Designing a minibinder against a Methylophaga gamma-glutamylcyclotransferase

A leucine in a surface loop is the landmark of this site on gamma-glutamylcyclotransferase from Methylophaga. The starting design, a 64-residue minibinder, gathers hydrophobic side chains around it and lays an acidic tail among nearby arginines, lysines and tyrosines. Every structure and binding effect described here is a computer prediction, not a measurement.

Target sequence: MSEAGQKGQTAQRGKVLYFAYGSNMSSRRLQARVPSAEVYARAVLQGHQLRFHKHSLVDDSAKCDAYQTGNPDDLTRGVLFLFDAEEQAELDMCEGEGYKVVQVEVETEDGQRLEALTYLAVLLEPGLSPYPWYKRHVLEGAREHMLPAEYIAWIESVVTQEDRNRERCERELAIYR

Starting binder: QRRMTYEEFIAAVRRFFDLVDEYKAGGEPRAIYREIIRVMEAMKQYADDNGLDIEDYVGFEDDQ

This is the structural model for those sequences.
């Protein structure tokens, strides 16, 4: 576990500013793991592109990454949450070893540039597809926060693979019933 | 027929985390990535064979 960047001035005392760009944009899903999480603002991470290429070794599917392309025209859109710092250890555990925790600079819609904690993928497998329930989490979060229609449409177009574990699919989608 | 023991399974779990640490520290080399996959496949086979949930040993691999 790395807490090296925790002291930054982007966090209020005892709070962490966190940039979510995948399934954790769904507030209900995030709050199940990080109860203190509150929406702070929508934001973008420049030079990064949303990719479904993080290899989940547990279920053999693709999960999201904010892949650093180095192209300033690329944006990963997401949501800043503020949460109690003591809950970061739980979030780190939930994200697991296929991500690394980093500090990034994001820009809010009103032009604020803020440092926020995020998770970037380290286990990558191009050509892997997400399960439909995972894409649903990303879409629910994107719609909840009214991300641009063309960004949502792109996410909708991502090809999925069938999850043969029906119990997992039902369990994952239960929060949206 | 190969049979992993419980002690070998627990050692594989430790090796998995050591390999991930090495992978991150070494700039994400493909050779270590392949070994991580191999070790995880063996662990998952043991877990399936013994009615265990691999997530109890390696954590829930969620996304951002």
């Amino acid at each position: 576990m790395s807490e090296a960047g925790q002291k930054g001035q982007t966090a209020q005392r005892g709070k962490v500013l966190y940039f979510a760009y995948g399934s954790n944009m769904s507030s209900r899903r995030l709050q199940a793991r990080v109860p203190s999480a509150e929406v702070y603002a929508r934001a973008v991470l420049q030079g990064h592109q949303l990719r479904f290429h993080k290899h989940s070794l547990v279920d053999d599917s693709a999960k999201c990454d904010a892949y650093q392309t180095g192209n300033p025209d690329d944006l990963t859109r997401g949501v800043l949450f503020l949460f109690d710092a003591e809950e970061q250890a739980e979030l780190d555990m939930c994200e697991g070893e296929g991500y690394k925790v980093v500090q990034v600079e994001v820009e809010t819609e009103d032009g604020q540039r803020l440092e926020a904690l995020t998770y970037l993928a380290v286990l990558l497998e191009p050509g892997l597809s997400p399960y439909p329930w995972y894409k649903r989490h990303v879409l629910e979060g994107a719609r909840e926060h009214m991300l641009p229609a063309e960004y949502i449409a792109w996410i909708e177009s991502v090809v999925t693979q069938e999850d043969r574990n029906r119990e997992r699919c039902e369990r994952e989608l239960a929060i949206y019933r | 027929q190969r049979r992993m023991t419980y002690e070998e399974f627990i050692a594989a779990v430790r090796r998995f985390f050591d390999l991930v640490d090495e992978y991150k520290a070494g700039g994400e080399p493909r050779a270590i990535y392949r070994e991580i996959i191999r070790v995880m496949e063996a662990m998952k086979q043991y877990a399936d064979d013994n009615g265990l949930d691999i997530e109890d040993y390696v954590g829930f691999e969620d996304d951002q």

The leucine is target L57, met by F16 on the binder's first helix and by I37 and M40 on its second. The tail runs from binder E61 to Q64. Each step makes changes to the binder and is compared with the template, the best design up to that point.

1. What happens when K44L/E61L swaps two charges for leucines? The design ranks far lower, and no reliable complex is predicted. In the template, binder K44 (second helix) and E61 pair with target D60 and K54 respectively, and both hydrogen-bond to the target's L57 backbone. Leucine side chains can do neither, a likely reason for the drop.

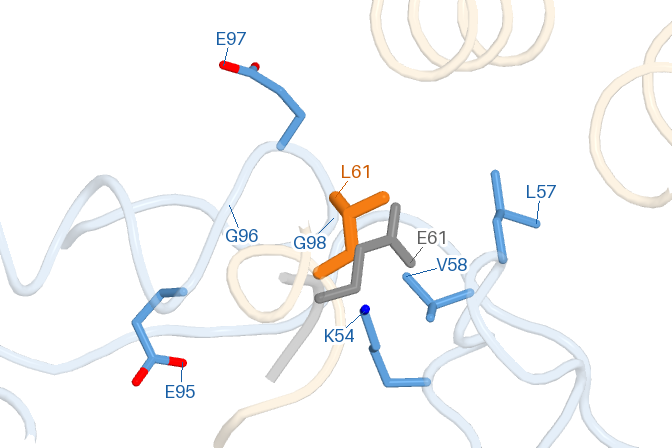
E61L near target K54, L57 and V58, with the old side chain in gray, the new one in orange and target residues in blue. Each close-up shows one of several predicted models, with close polar atoms joined by dashes; only those that persist from model to model count as bonds in the text.

2. How does R3K/E61T fare? It scores below the template. Binder position 3 makes no lasting contact either way. The shorter, neutral T61 gives up target K54, L57 and V58 and bonds to the backbone of target C94 instead. Binder D62 takes over the K54 salt bridge, apparently without making up the loss.

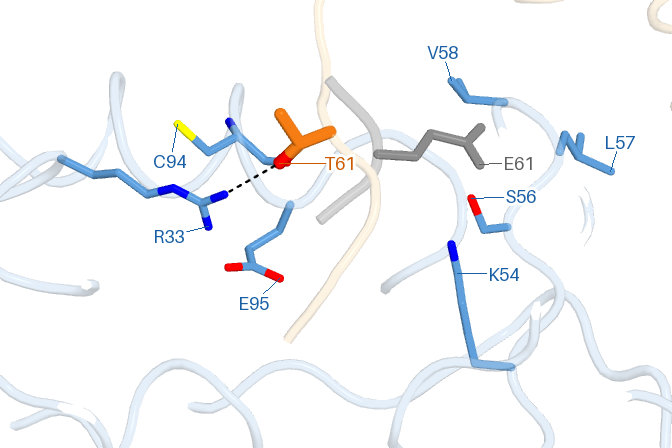
E61T with target K54, L57, V58 and C94.

3. What does E28M/Q64E do? The pair is predicted to be advantageous and becomes the template. In the loop after the first helix, binder M28 rests against target V122, which glutamate only grazed. At the tail's tip, E64 keeps a hydrogen bond to target Y18 and adds bonds to Y134 and the Y21 backbone. These gains may outweigh placing a negative charge near target E95, though either change could be responsible.

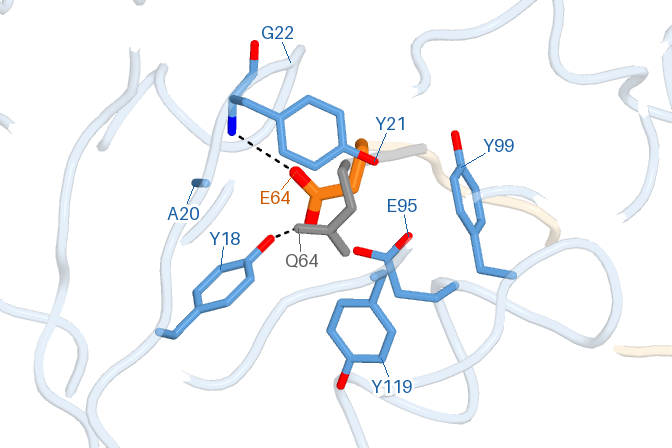
Q64E among target Y18, Y21, E95 and Y99.

4. And two tyrosines, K24Y/M28Y? This design ranks higher, and both changes are carried forward. Binder K24, on the first helix, formed a salt bridge with target E97. Y24 instead hydrogen-bonds to the target backbone at G98 and Y99 and lies against Y99 and V122, while Y28 keeps the V122 contact. Aromatic rings seem to suit this patch, even though binder E61 loses its bridge to target K54.

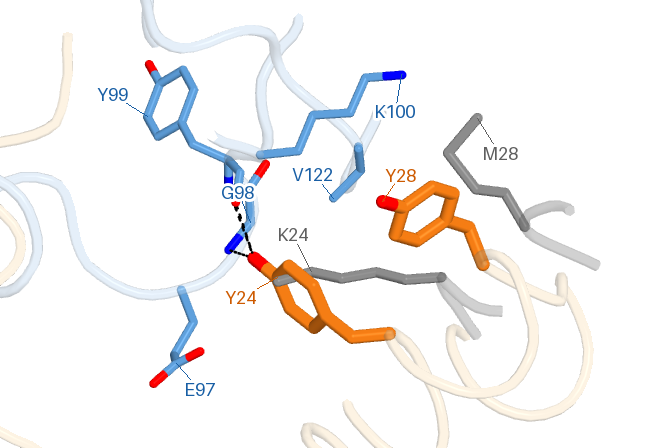
K24Y and M28Y beside target E97, G98, Y99 and V122.

5. What about two valines, Y23V/E55V? The result falls far below the template. Binder Y23 hydrogen-bonds to the backbone of target V122 and covers both V122 and L123, whereas valine retains only the V122 packing. On the third helix, binder V55 hardly reaches target V58, which glutamate leaned on. Both contacts shrink, so the blame cannot be assigned to one.

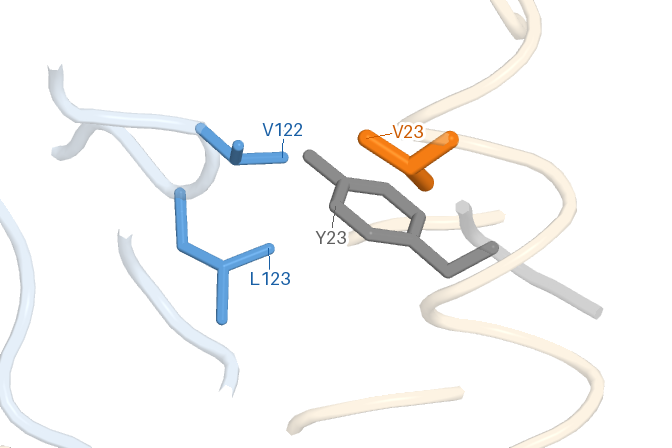
Y23V next to target V122 and L123.

6. How does the interface respond to F16Y/D62E? The changes are predicted to be tolerated, with little difference in rank, and the template stays. Binder Y16 only brushes target L57, where phenylalanine made firmer contact. E62 preserves aspartate's salt bridge to target R33 and its backbone bond to C94, which may be why the longer acid is accepted.

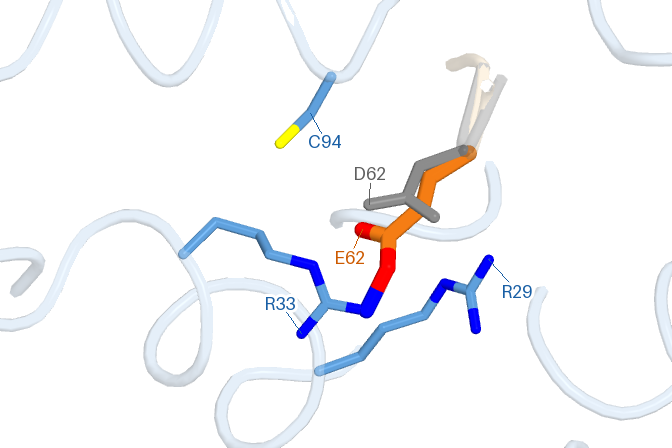
D62E with target R29, R33 and C94.

7. Where does K44F/D63E land? Far lower, without a dependable binding pose. Phenylalanine cannot replace the hydrogen bonds from binder K44 to the target backbone at L57 and V58. Binder D63 now bridges target K54 and K63 and bonds to S56. Glutamate keeps the charge, but its extra length might misplace it.

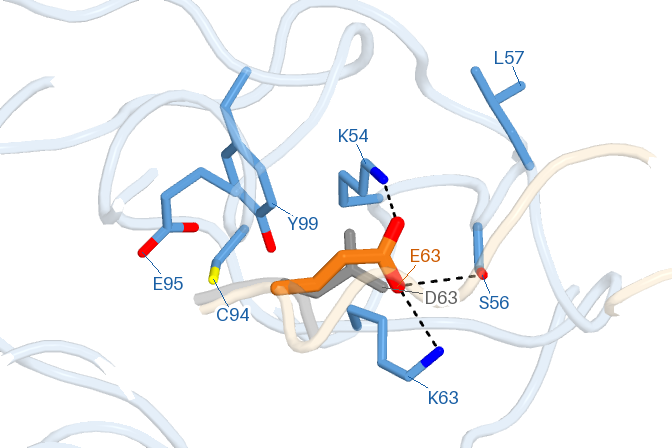
D63E near target K54, S56 and K63.

8. What comes of R30L/K44R? It is predicted to be very damaging, and the complex becomes uncertain. Binder R30, on the second helix, only skims target L124 and E125, so suspicion falls on position 44. Arginine is still positive, but its broad tip may not fit where lysine meets the target's L57 and V58 backbone. R30L could also contribute.

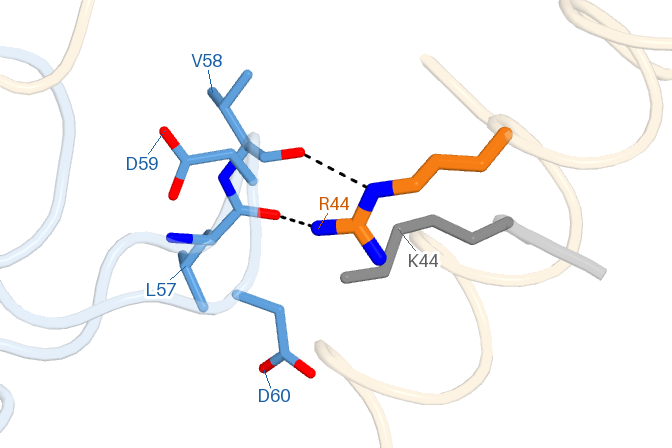
K44R beside target L57, V58, D59 and D60.

9. What is the effect of Y23R/E61F? The design scores far below the template and finds no convincing pose. Binder position 23 loses the ring that covers target V122 and L123. At 61, phenylalanine cannot supply glutamate's hydrogen bonds to target S56 and the L57 and V58 backbone. Two anchoring points are probably disturbed at once.

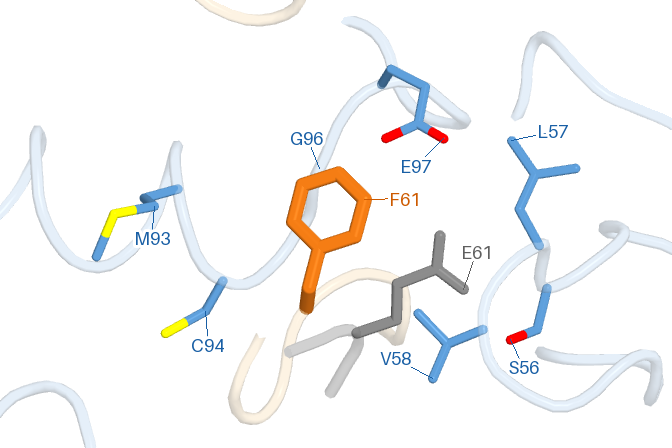
E61F with target S56, L57 and V58.

10. How do the smaller side chains of Y24D/V58A perform? They rank far lower, with no trustworthy model of the complex. Aspartate removes the binder ring lying against target Y99 and V122 and may be repelled by target E97. The binder's own V58, on the third helix, has little target contact, although trimming it might loosen the fold.

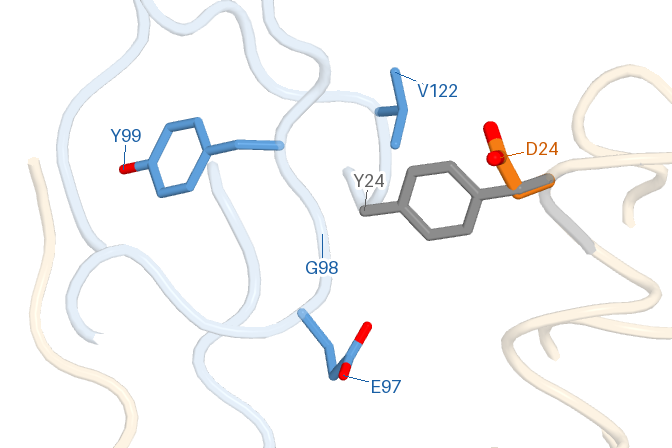
Y24D, laid onto the template's pose, near target E97, G98, Y99 and V122.

11. What follows from I37T/M40I on the second helix? The score is about level, so the template is kept. Binder position 37 stays on the fringe of target H55 and L57, and I40 meets L57 as methionine did. Binder E61 loses its bond to that leucine's backbone, but the hydrophobic contact survives, which may be enough.

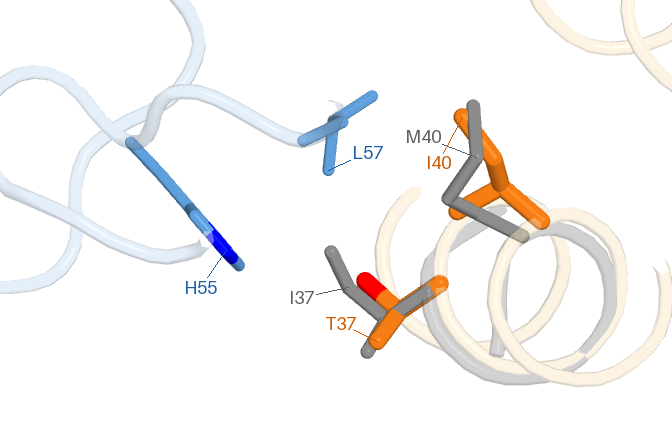
I37T and M40I beside target H55 and L57.

12. And Y24F/V58L? The pair is predicted to be strongly damaging, leaving the binding pose in doubt. Phenylalanine keeps the ring at binder position 24 but lacks the hydroxyl for bonding to the target's G98 and Y99 backbone. That suggests the hydroxyl matters. However, both steps that replace Y24 also alter binder V58, so the two effects cannot be separated.

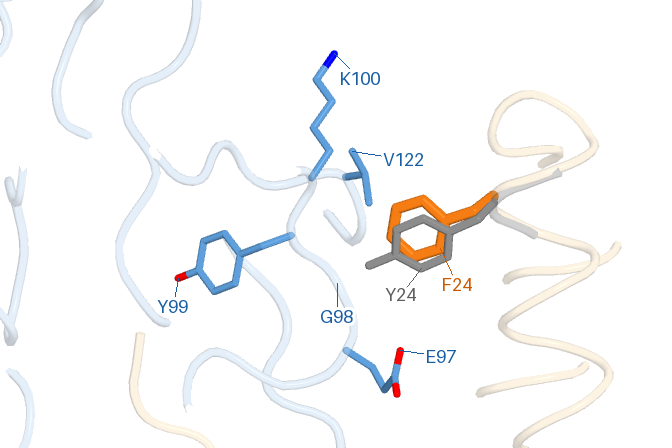
Y24F, laid onto the template's pose, with target G98, Y99 and V122.

13. What do two rings in the tail, E61F/D62Y, bring? A lower rank. Binder F61 touches target V58, G96 and E97 but loses glutamate's hydrogen bonds. Y62 lies along target R29 and R33, keeping its backbone bonds while giving up the R33 salt bridge. Added packing appears to be a poor trade for polar contacts here.

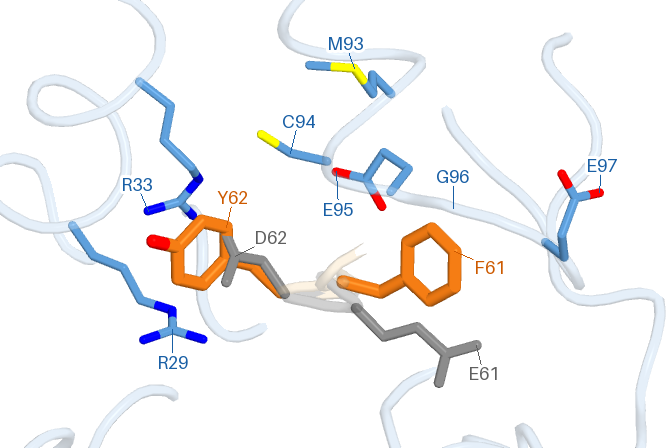
E61F and D62Y near target R29, R33, G96 and E97.

14. How does E61T/E64Q compare? It scores far below the template. Binder T61 leaves the target's S56 to V58 stretch and merely grazes C94. Q64, the starting residue, lacks glutamate's bonds to target Y18 and the Y21 and G22 backbone. Binder D62 also switches from target R33 to K54 and S56, suggesting that the whole tail has shifted.

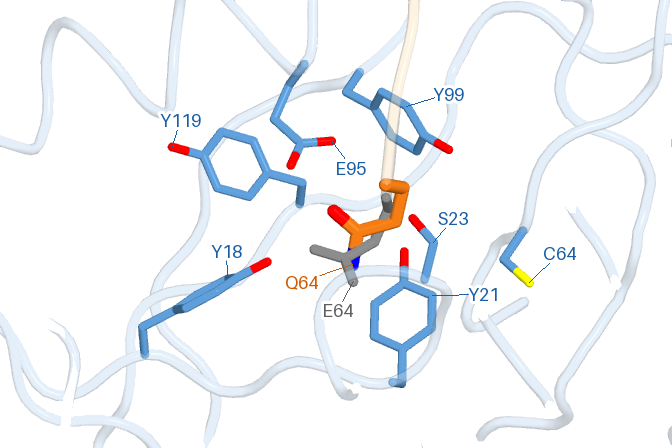
E64Q among target Y18, Y21, S23, E95 and Y99.

15. What happens with E61L/E64S? This ranks far lower, and the prediction cannot place the binder with confidence. Leucine has no polar group for the target's S56 to V58 stretch, and serine is probably too short to reach target Y18 as binder E64 does. The tail presumably loses its hold at both ends.

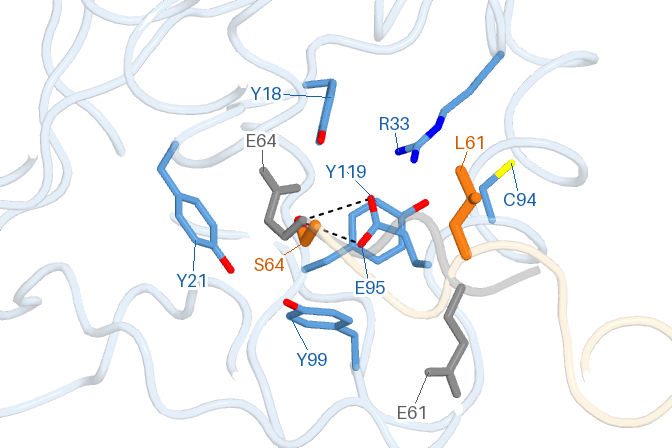
E61L and E64S with target Y18, Y21, R33 and Y99.

16. What does V20F/I37V do? It scores above the template and takes its place. On the first helix, binder V20 reached only target E97, while F20 spans L57, E97 and L123. V37 remains peripheral, so the new ring is the likelier cause. Elsewhere, binder R30 gains a salt bridge to target E125, and Y24 trades its contacts with target Y99 for a hydrogen bond to E97.

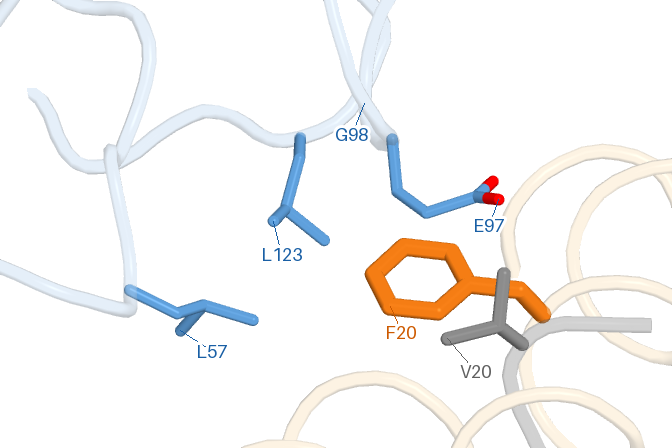
V20F amid target L57, E97 and L123.

17. How does Y28F/E64M turn out? It ranks lower. Binder F28 still rests on target V122, so little changes there. M64 keeps backbone bonds to target S23 and E95 but loses the side-chain bonds to Y18, Y21 and G22. This pocket seems to reward a hydrogen-bond acceptor, even one that shares the charge of nearby target E95.

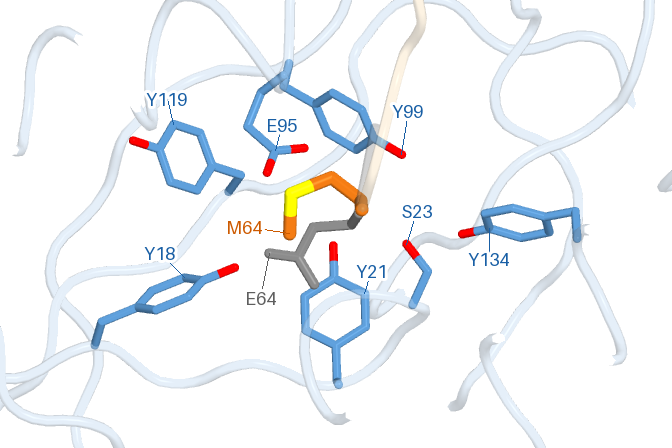
E64M near target Y18, Y21, S23 and E95.

18. And Y28R/E64M? The design scores far below the template. Binder M64 now makes only packing contacts, with target C94, E95 and Y99. R28 still touches target V122, but binder Y24 loses its bonds to target E97 and G98, and E61 its bond to S56. Only position 28 differs from step 17, so alongside M64 the predictions prefer phenylalanine there to arginine.

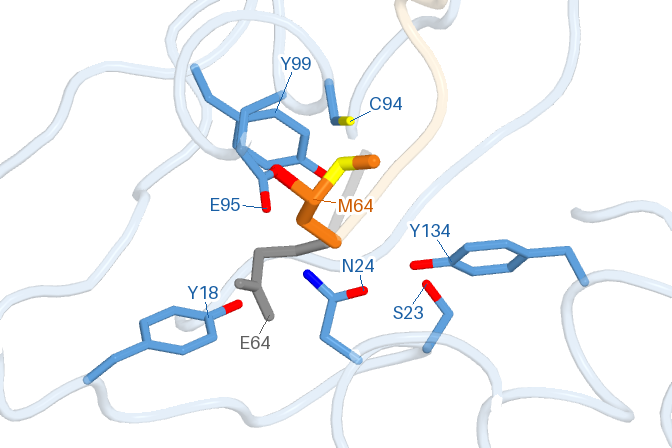
E64M with target C94, E95 and Y99.

The best design overall comes from step 16. It carries V20F/K24Y/E28Y/I37V/Q64E, ranks far higher than the start and has a confidently predicted interface.

Final binder: QRRMTYEEFIAAVRRFFDLFDEYYAGGYPRAIYREIVRVMEAMKQYADDNGLDIEDYVGFEDDE

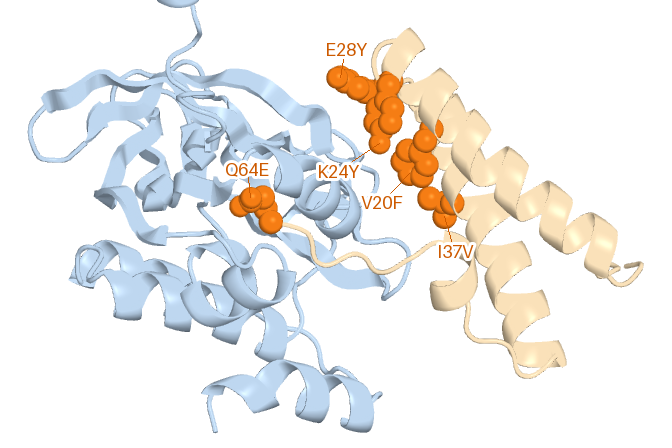
The final complex, with the target in pale blue, the binder in pale orange and side chains that differ from the start as orange spheres.

What does this target want from a binder? The predictions favor aromatic side chains on and just after the first helix: phenylalanine at 20 to span target L57, E97 and L123, tyrosines at 23 and 24 to combine packing with backbone hydrogen bonds, and a ring at 28 against target V122. Binder positions 16 and 40 sit beside target L57 and accept some variation, as does the peripheral position 37.

They also favor precise polar contacts. Binder K44 and E61 hold the backbone of the target's L57 loop, an acid at 62 faces target R29 and R33, D63 bridges target K54 and K63, and E64 bonds to target Y18 and the backbone beside it. Designs rank lower when they replace K44, neutralize the tail's acids or give up the tyrosines at 23 and 24, so those are the changes to avoid. Because every step pairs two changes, these preferences for individual positions remain inferences.